# Nanobody variants against ClpS

The target is the ATP-dependent Clp protease adaptor protein ClpS, which delivers substrates to the Clp protease.

Target sequence: MSTLEQVQEEVLVEEAVGINNEIVLYNDDVNTFDHVIETLVRVCDHTWEQAEQCAILVHYKGKCTVKTGELPKLKPQCSALLEAGLSAEII

Starting nanobody (VHH): QVQLQESGGGLVQAGGSLRLSCAASGRTSSLYYMGWYRQAPGKEREFVATIFGSFGTYYADSVKGRFTISRDNAKNTVYLQMNSLKPEDTAVYYCAAADLSRLGIGVGADGYDYWGQGTQVTVSS

Predicted structure:
């Protein structure tokens, strides 16, 4: 059951409820998988499996949307990712 | 202090199948994830597939739908089932492994700590 089925359905549901902003995480040459995963769990409320999935996408595709929502909630989360040394932005 | 040993390579006709195995030994308790890379003569080593956790997988576009990576956690062994093989799949296939605390998030094969010696796969037309 701890399936690694992709989170594509979750993204579609969020679009349906009108969530317009996203935090996108980009790859970089300095952070380890472990650090990225731990940070996503702590900052973005990911389960370990979600964070692992996002880290894999960042590694192989160069980026991954790690959170969606309204700007007032996303701003502090994106700042926390930047403070942890990750390459993130809100779009 | 992990050793990786690939097996299962060989000569096969186009359209055929092979199953590669990568057995990990040594201090494997902190692993992590494992993957397959390949290198054809005169080309750079390229990513093929990776597996993490129980069944998280990711594939290069060139092999998606034809190759399947899987893992036997009890044996610390990862498999690559290669179907519908093409001459373009001819390469030395390498198994790689990393601890999540040591593998970099950047692109490419950077940061993999352990590599096998490789197994030759040759696909004739």
């Amino acid at each position: 059951m701890s399936t690694l089925e992709q989170v594509q359905e979750e993204v579609l549901v969020e679009e349906a409820v009108g969530i317009n902003n996203e935090i996108v995480l980009y790859n970089d040459d300095v952070n380890t998988f472990d650090h990225v995963i731990e940070t996503l769990v702590r900052v973005c409320d990911h389960t370990w499996e979600q964070a692992e999935q996002c880290a894999i996408l960042v590694h192989y595709k160069g980026k991954c949307t790690v959170k969606t929502g309204e700007l007032p909630k996303l701003k502090p989360q994106c700042s926390a990712l930047l403070e942890a040394g990750l390459s993130a932005e809100i779009i | 202090q992990v050793q990786l040993q690939e097996s299962g390579g060989g000569l096969v006709q186009a359209g055929g199948s092979l199953r590669l195995s990568c057995a990990a030994s040594g201090r494997t308790s902190s692993l992590y994830y494992m993957g397959w890379y390949r290198q054809a003569p005169g080309k750079e080593r390229e990513f093929v597939a990776t597996i993490f956790g129980s069944f998280g997988t990711y594939y290069a576009d060139s092999v998606k739908g034809r190759f399947t990576i899987s893992r036997d956690n009890a044996k610390n062994t990862v498999y690559l089932q290669m179907n519908s093989l093409k001459p373009e799949d001819t390469a030395v296939y390498y198994c790689a492994a990393a601890d999540l605390s040591r593998l970099g998030i950047g692109v490419g094969a950077d940061g993999y700590d352990y590599w096998g010696q490789g197994t030759q796969v040759t696909v004739s037309s």

The site on ClpS combines loop residues Asn27, Asp28, Asp29, Asn31 and Thr32 with helical residues in the stretches Phe33 to Ile37 and Trp48 to Lys61.

Nothing here has been assayed: all structures and effects on binding are model predictions. Numbering is sequential along each chain and follows no antibody scheme. Each mutant is made from the running best, initially the starting nanobody, and compared with it.

## 1. Y33A/F55G

Here is the call for Y33A/F55G: predicted binding is down. The replacements strip aromatic side chains from CDR1 and CDR2. Neither the starting nanobody nor this mutant can be placed reliably on ClpS, so contacts cannot explain the drop.

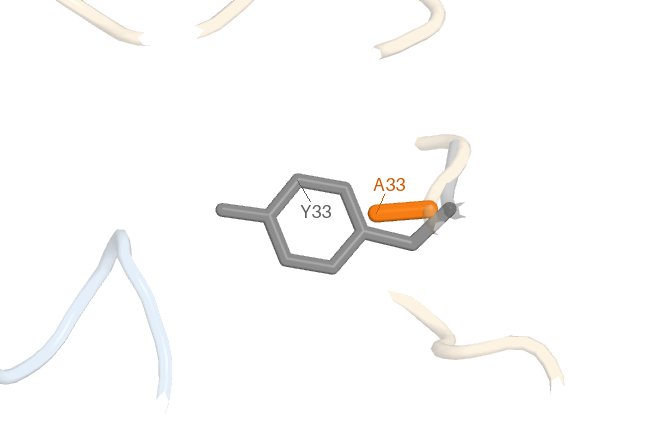
Y33A, with the old binder overlaid on the new pose, the old side chain gray and the new one orange; target residues, blue in close-ups, are too distant to appear. Throughout, dashed lines are the polar contacts of just the one model drawn; the description keeps to bonds found in a majority of the models.

## 2. S101E/I105G

The predicted effect of S101E/I105G on binding, judged against the running best, is a reduction. CDR3 gains a negative charge and loses a branched hydrophobic side chain. The pose remains uncertain, and neither replacement can be singled out.

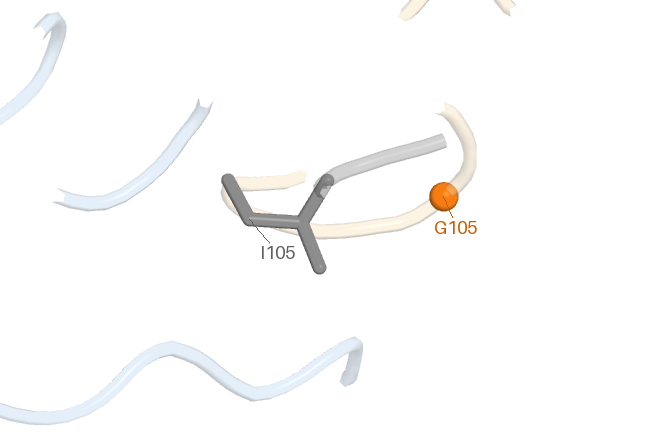
I105G, with the old binder overlaid on the new pose and no target residue near enough to draw.

## 3. G104W/V107H

G104W/V107H: a worse binder, by prediction. In CDR3, a flexible glycine becomes a bulky tryptophan and a valine becomes a more polar histidine. Without a dependable pose, the cause stays open.

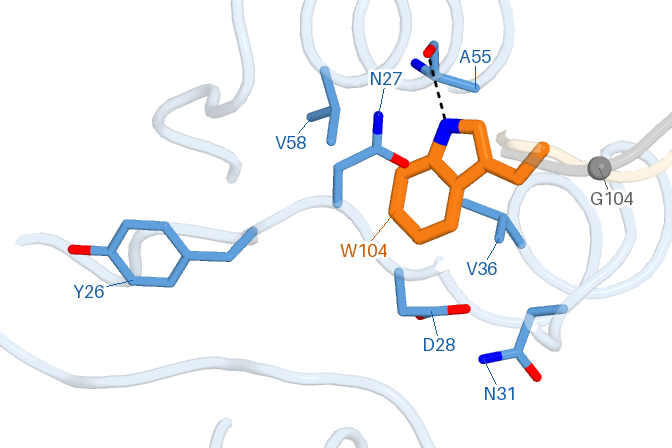
G104W with target residues including Tyr26, Asp28, Val36 and Val58.

## 4. G104D/Y112V

The binder with G104D/Y112V is predicted to underperform the running best. It adds a carboxylate to CDR3 and removes an aromatic ring, and again has no settled placement to interpret.

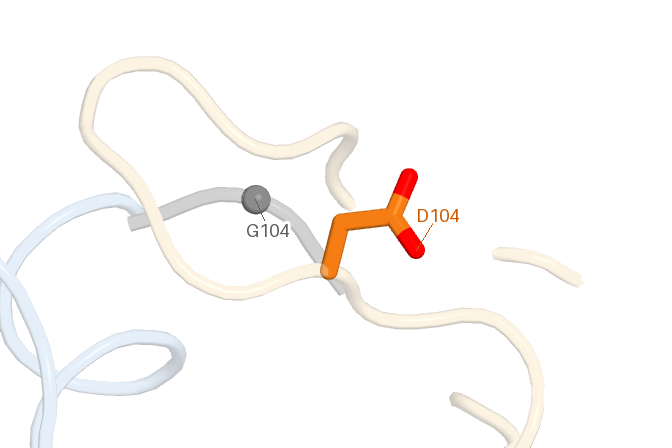
G104D, with the old binder overlaid on the new pose and no target residue in drawing range.

## 5. Y58L/G104S

For Y58L/G104S, the call is that modelled binding is down. Leucine replaces a CDR2 tyrosine, serine replaces a CDR3 glycine, and the pose is still unresolved. Every mutant at binder Gly104 so far has lost ground, which may reflect a need for flexibility, although each carries another replacement.

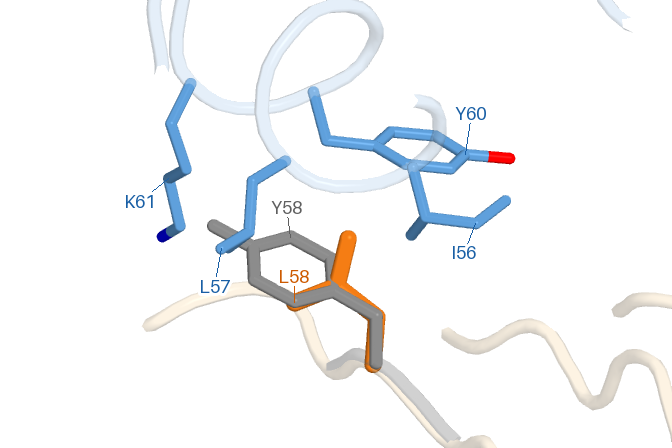
Y58L with target Ile56, Leu57, Tyr60 and Lys61.

## 6. I105W/Y112L

The computed effect of I105W/Y112L on binding is roughly neutral. This mutant does have a readable interface. Binder Trp105 lies against target Leu25, Tyr26, Asn27, Asp28, Asn31, Phe33, Val36, Ala55 and Val58. Its side chain hydrogen-bonds to target Asn27 and Asp28, and its backbone to Asn31 and His59. Binder Leu112 makes no lasting contact.

The partly hydrophobic pocket appears able to hold a large ring, but these contacts bring no net gain, and the starting design remains the running best.

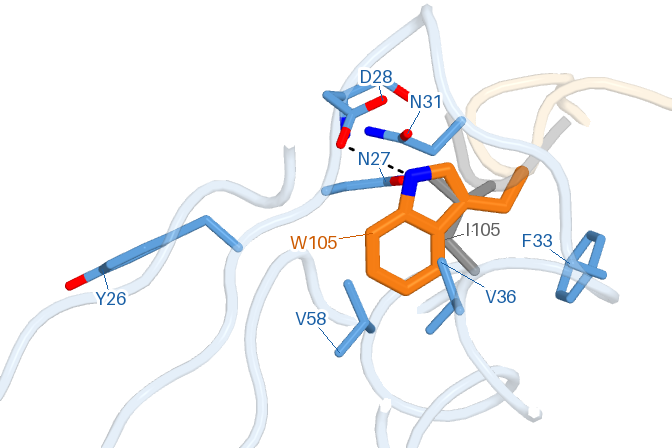
I105W among target residues including Asn27, Asp28, Phe33, Val36 and Val58.

## 7. F55T/V107T

F55T/V107T: essentially no change in predicted binding. Binder Thr55 has no stable partner, and Thr107 only grazes target Asn27 and His59. Neither small polar side chain seems to add much, and neither is kept.

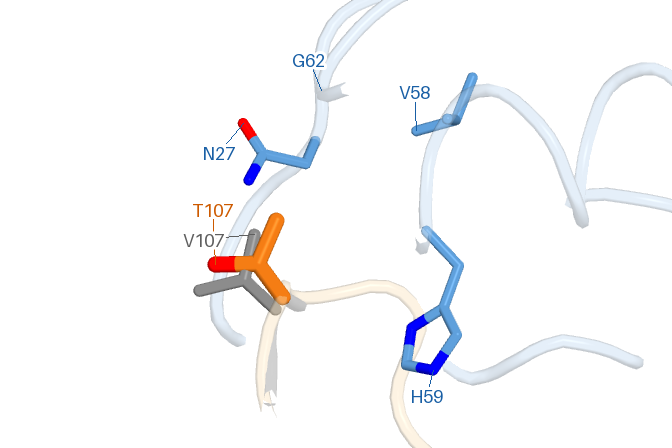
V107T with target Asn27, Val58, His59 and Gly62.

## 8. S54Y/F55G

The binder with S54Y/F55G is predicted to outbind the running best by a wide margin. An uncertain pose gives way to a defined one, in which Tyr54 of CDR2 rests against target Ile37, Trp48 and Glu52. The backbones of binder Tyr54 and Gly55 both hydrogen-bond to target Glu52.

The ring plausibly supplies a broad packing surface, while glycine may let the loop turn its backbone toward the carboxylate. Their contributions are not separated here, and both are carried forward.

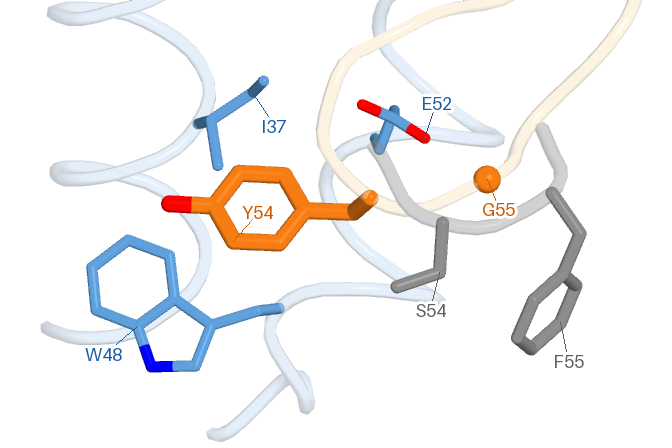
S54Y/F55G with target Ile37, Trp48 and Glu52, the old binder overlaid on the new pose.

## 9. Y33M

Here is the call for Y33M: predicted binding is up. Neither tyrosine nor methionine at this CDR1 position touches ClpS consistently, but binder Tyr58 now packs against target Lys61. The benefit is probably indirect, perhaps because a slimmer, flexible side chain lets its neighbours settle. Met33 joins the running best.

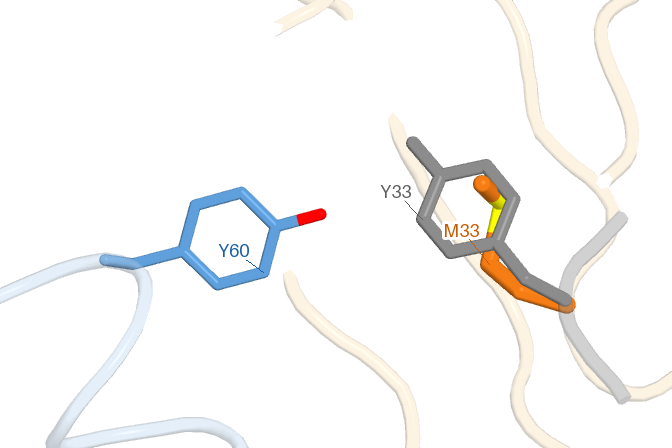
Y33M with target Tyr60.

## 10. V107P

Judged against the running best, the expected effect of V107P on binding is about neutral. Binder Val107 only brushes target His59, whereas Pro107 packs against target Asn27, and the backbone of binder Gly106 gains a hydrogen bond to His59. Proline restricts the loop, but the contacts do not explain why these additions yield nothing. Val107 stays.

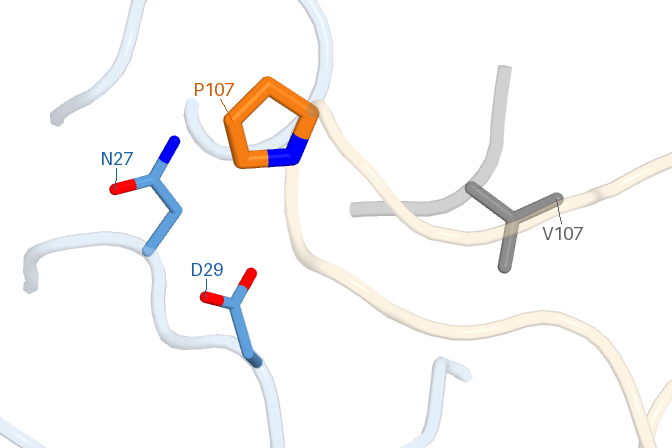
V107P with target Asn27 and Asp29, the old binder overlaid on the new pose.

## 11. T50S/Y112G

T50S/Y112G: a better binder in the model. In CDR2, Ser50 retains the hydroxyl of threonine and its hydrogen bond to target Tyr60. In CDR3, Gly112 gives up the tyrosine's faint contact with that same residue, and the Gly106 backbone gains a hydrogen bond to target His59.

That bond also appears with V107P, so it is unlikely to explain the gain alone. Less crowding around target Tyr60 is one possibility. Both replacements are kept, with the credit unassigned.

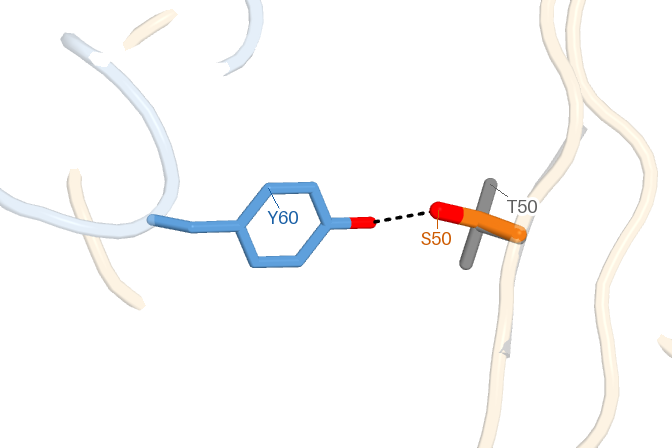
T50S with target Tyr60.

## 12. Y54A/Y58I

The binder with Y54A/Y58I is expected to fall far short of the running best. Binder Ala54 keeps its backbone hydrogen bond to target Glu52 but loses the tyrosine's packing against Trp48, Glu49 and Glu52. Binder Gly55 loses its own bond to Glu52. Binder Ile58 still meets target Ile56 and Tyr60, but no longer Lys61. Both smaller side chains seem to cover the helical surface less well, and neither is kept.

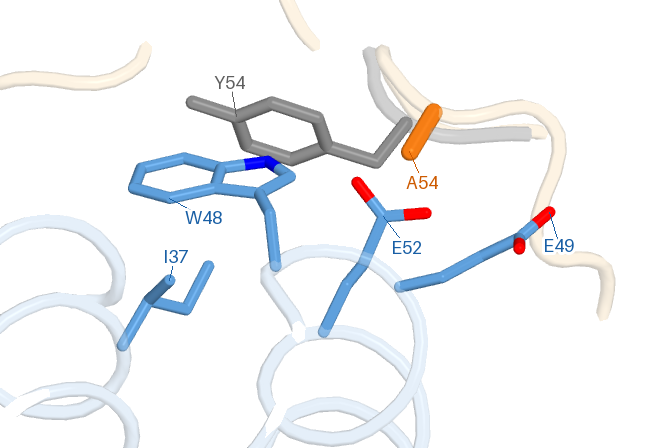
Y54A with target Ile37, Trp48, Glu49 and Glu52.

## 13. L103F/I105F

For L103F/I105F, the call is that computed binding is down. In the running best, Ile105 fills the pocket formed by target Asp28, Asn31, Phe33, Val36, Ala55 and Val58, while binder Leu103 packs and pairs backbones with Phe33.

In the mutant the pose shifts. Binder Phe103 takes over much of the pocket, along with the backbone bonds to target Asn31 and His59, leaving Phe105 skimming Asn27 and His59. Binder Tyr54 gains contact with target Ile37 and binder Gly104 pairs backbones with Asp28, but binder Tyr32, Tyr54 and Tyr58 lose packing against target Glu52, Glu49 and Lys61, respectively. Filling the pocket from a different position apparently compromises the fit elsewhere.

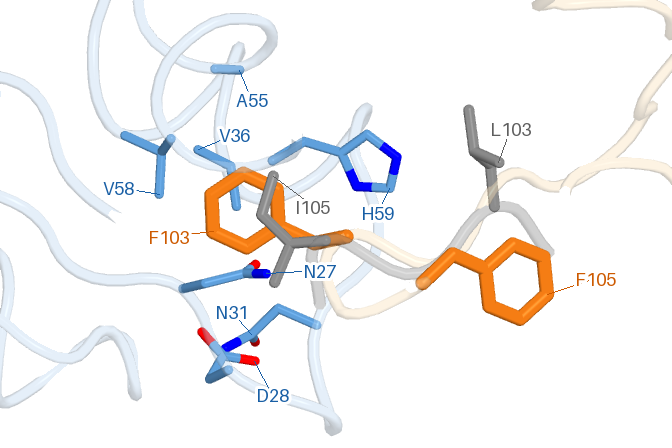
L103F/I105F with target residues including Asn27, Val36, Val58 and His59, the old binder overlaid on the new pose.

## 14. Y54N

The predicted effect of Y54N on binding is a large reduction. A short polar amide replaces the ring that lies against target Trp48, Glu49 and Glu52, and the binder can no longer be placed reliably. Made alone, this replacement ties the loss to position 54, plausibly through reduced packing.

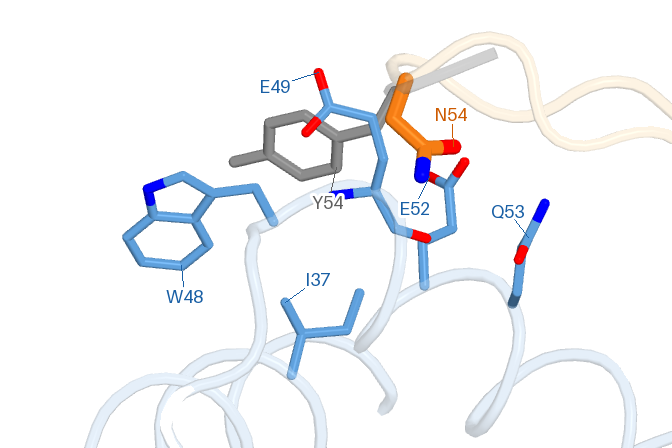
Y54N overlaid on the earlier pose, with target Ile37, Trp48, Glu49, Glu52 and Gln53.

## 15. Y54F/T57L

Y54F/T57L: a much worse binder, as modelled. Phenylalanine keeps the ring but drops the hydroxyl, and leucine replaces a CDR2 threonine that only lightly touches target Ile56. No trustworthy pose remains. Binder Tyr54 shows no side-chain hydrogen bond to the target, so the old contacts do not explain the loss, and either replacement could be responsible.

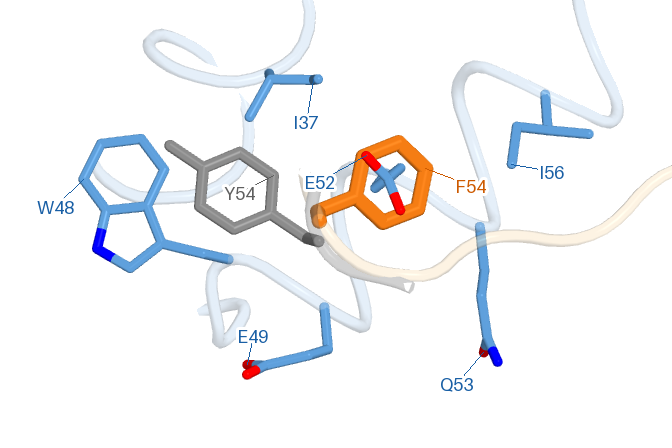
Y54F overlaid on the earlier pose, with target residues including Trp48, Glu49, Glu52 and Ile56.

## 16. Y54R/Y58L

The binder with Y54R/Y58L is predicted to trail the running best by a long way. Binder Arg54 retains packing against target Trp48 and Glu52 and the backbone bond to Glu52, but loses Glu49. Binder Leu58 keeps target Ile56 and Tyr60 and loses Lys61. Binder Ser50 also loses its bond to Tyr60, while Val107 gains packing against target Asn27. A positive charge might seem suited to the nearby glutamates, yet no salt bridge appears.

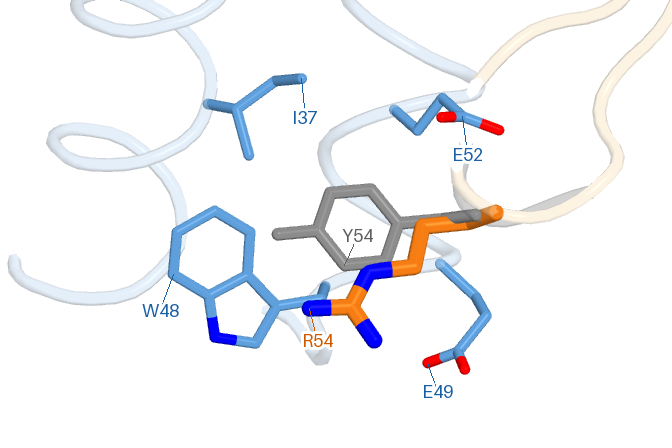
Y54R with target Ile37, Trp48, Glu49 and Glu52.

## 17. I105Y

Here is the call for I105Y: predicted binding is sharply down. Binder Tyr105 leaves the pocket that isoleucine fills and only grazes target His59. Binder Leu103 loses its backbone pairing with target Phe33, binder Tyr32 stops packing against Glu52, and binder Tyr54 trades target Glu49 for Ile37.

Size alone is an unlikely explanation, since tryptophan occupies this pocket in mutant 6, albeit in another background. Tyrosine's shape or hydroxyl may fit poorly here.

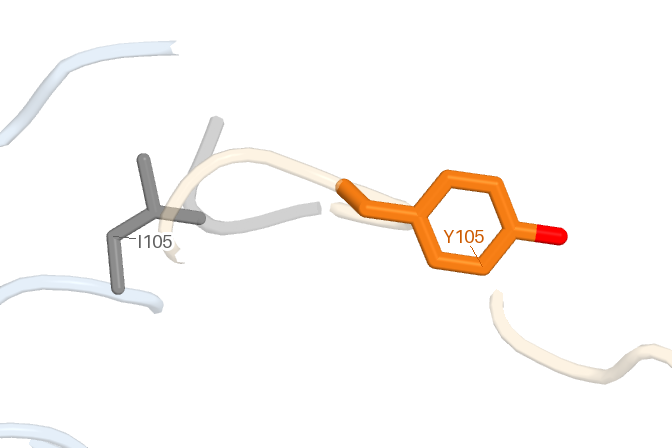
I105Y, with the old binder overlaid on the new pose and no target residue close enough to show.

## 18. Y58I/I105V

The modelled effect of Y58I/I105V on binding is a large reduction. The pose shifts, and binder Val105 retains only the backbone bond to target His59. Binder Ile58 keeps target Ile56 and Tyr60 but misses Lys61. Binder Ser50 loses its bond to target Tyr60, and binder Leu100 its packing against Phe33. Valine may be too short for the pocket, although Y58I also features in another large loss and could share the blame.

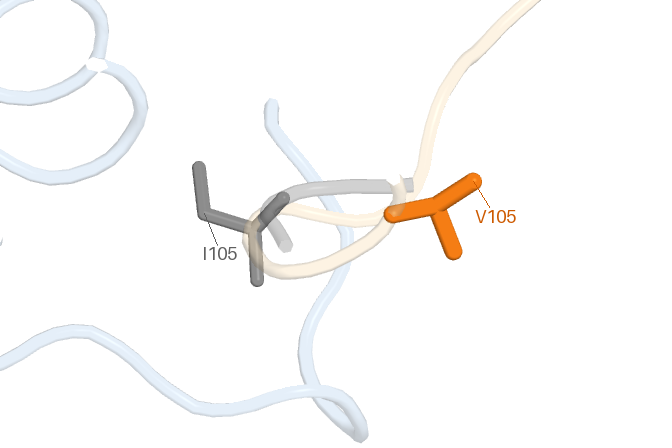
I105V, with the old binder overlaid on the new pose and no target residue near enough to draw.

## The best design and what ClpS wants

The overall best is mutant 11, which carries Y33M/T50S/S54Y/F55G/Y112G. It has a confidently modelled interface and is predicted to bind far better than the start.

Final sequence: QVQLQESGGGLVQAGGSLRLSCAASGRTSSLYMMGWYRQAPGKEREFVASIFGYGGTYYADSVKGRFTISRDNAKNTVYLQMNSLKPEDTAVYYCAAADLSRLGIGVGADGGDYWGQGTQVTVSS

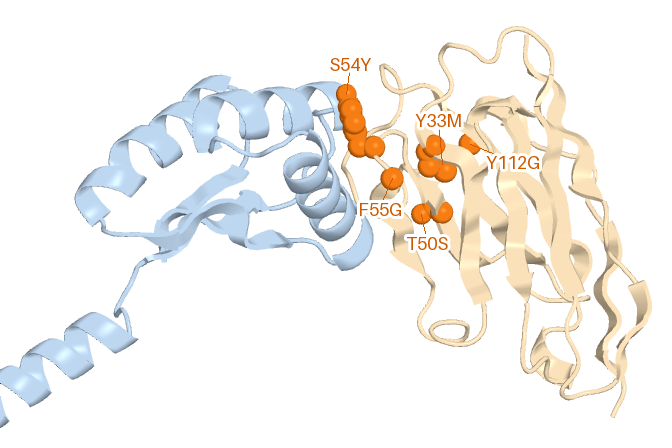
The whole final complex, with ClpS pale blue, the binder pale orange and side chains that differ from the start as orange spheres.

In CDR2, the predictions favor tyrosine at 54, lying against target Trp48, Glu49 and Glu52, followed by glycine at 55. Target Glu52 acts as a polar anchor, hydrogen-bonding to the binder backbone from Gly53 to Gly56 and to Tyr32 of CDR1. Binder Phe47, Phe52 and Tyr58 pack around target Tyr60, with a small hydroxyl side chain at 50 bonding to it. Tyrosine appears preferable at 58, where it reaches target Lys61, though isoleucine and leucine are only tested alongside other replacements.

In CDR3, the predictions favor isoleucine at 105, in the pocket lined by target Phe33, Val36, Ala55 and Val58. Binder Leu100 and Leu103 cover Phe33, and the loop's backbone bonds to target Asp28, Asn31, Phe33 and His59. Methionine at binder position 33 and, together with Ser50, glycine at 112 are favored without steady target contact.

The predictions argue against asparagine at 54, tyrosine at 105, and the tested pairs that remove Tyr54, Tyr58 or Ile105 from this interface. Extra contacts alone, such as those of a proline at 107, are no reason to expect tighter binding.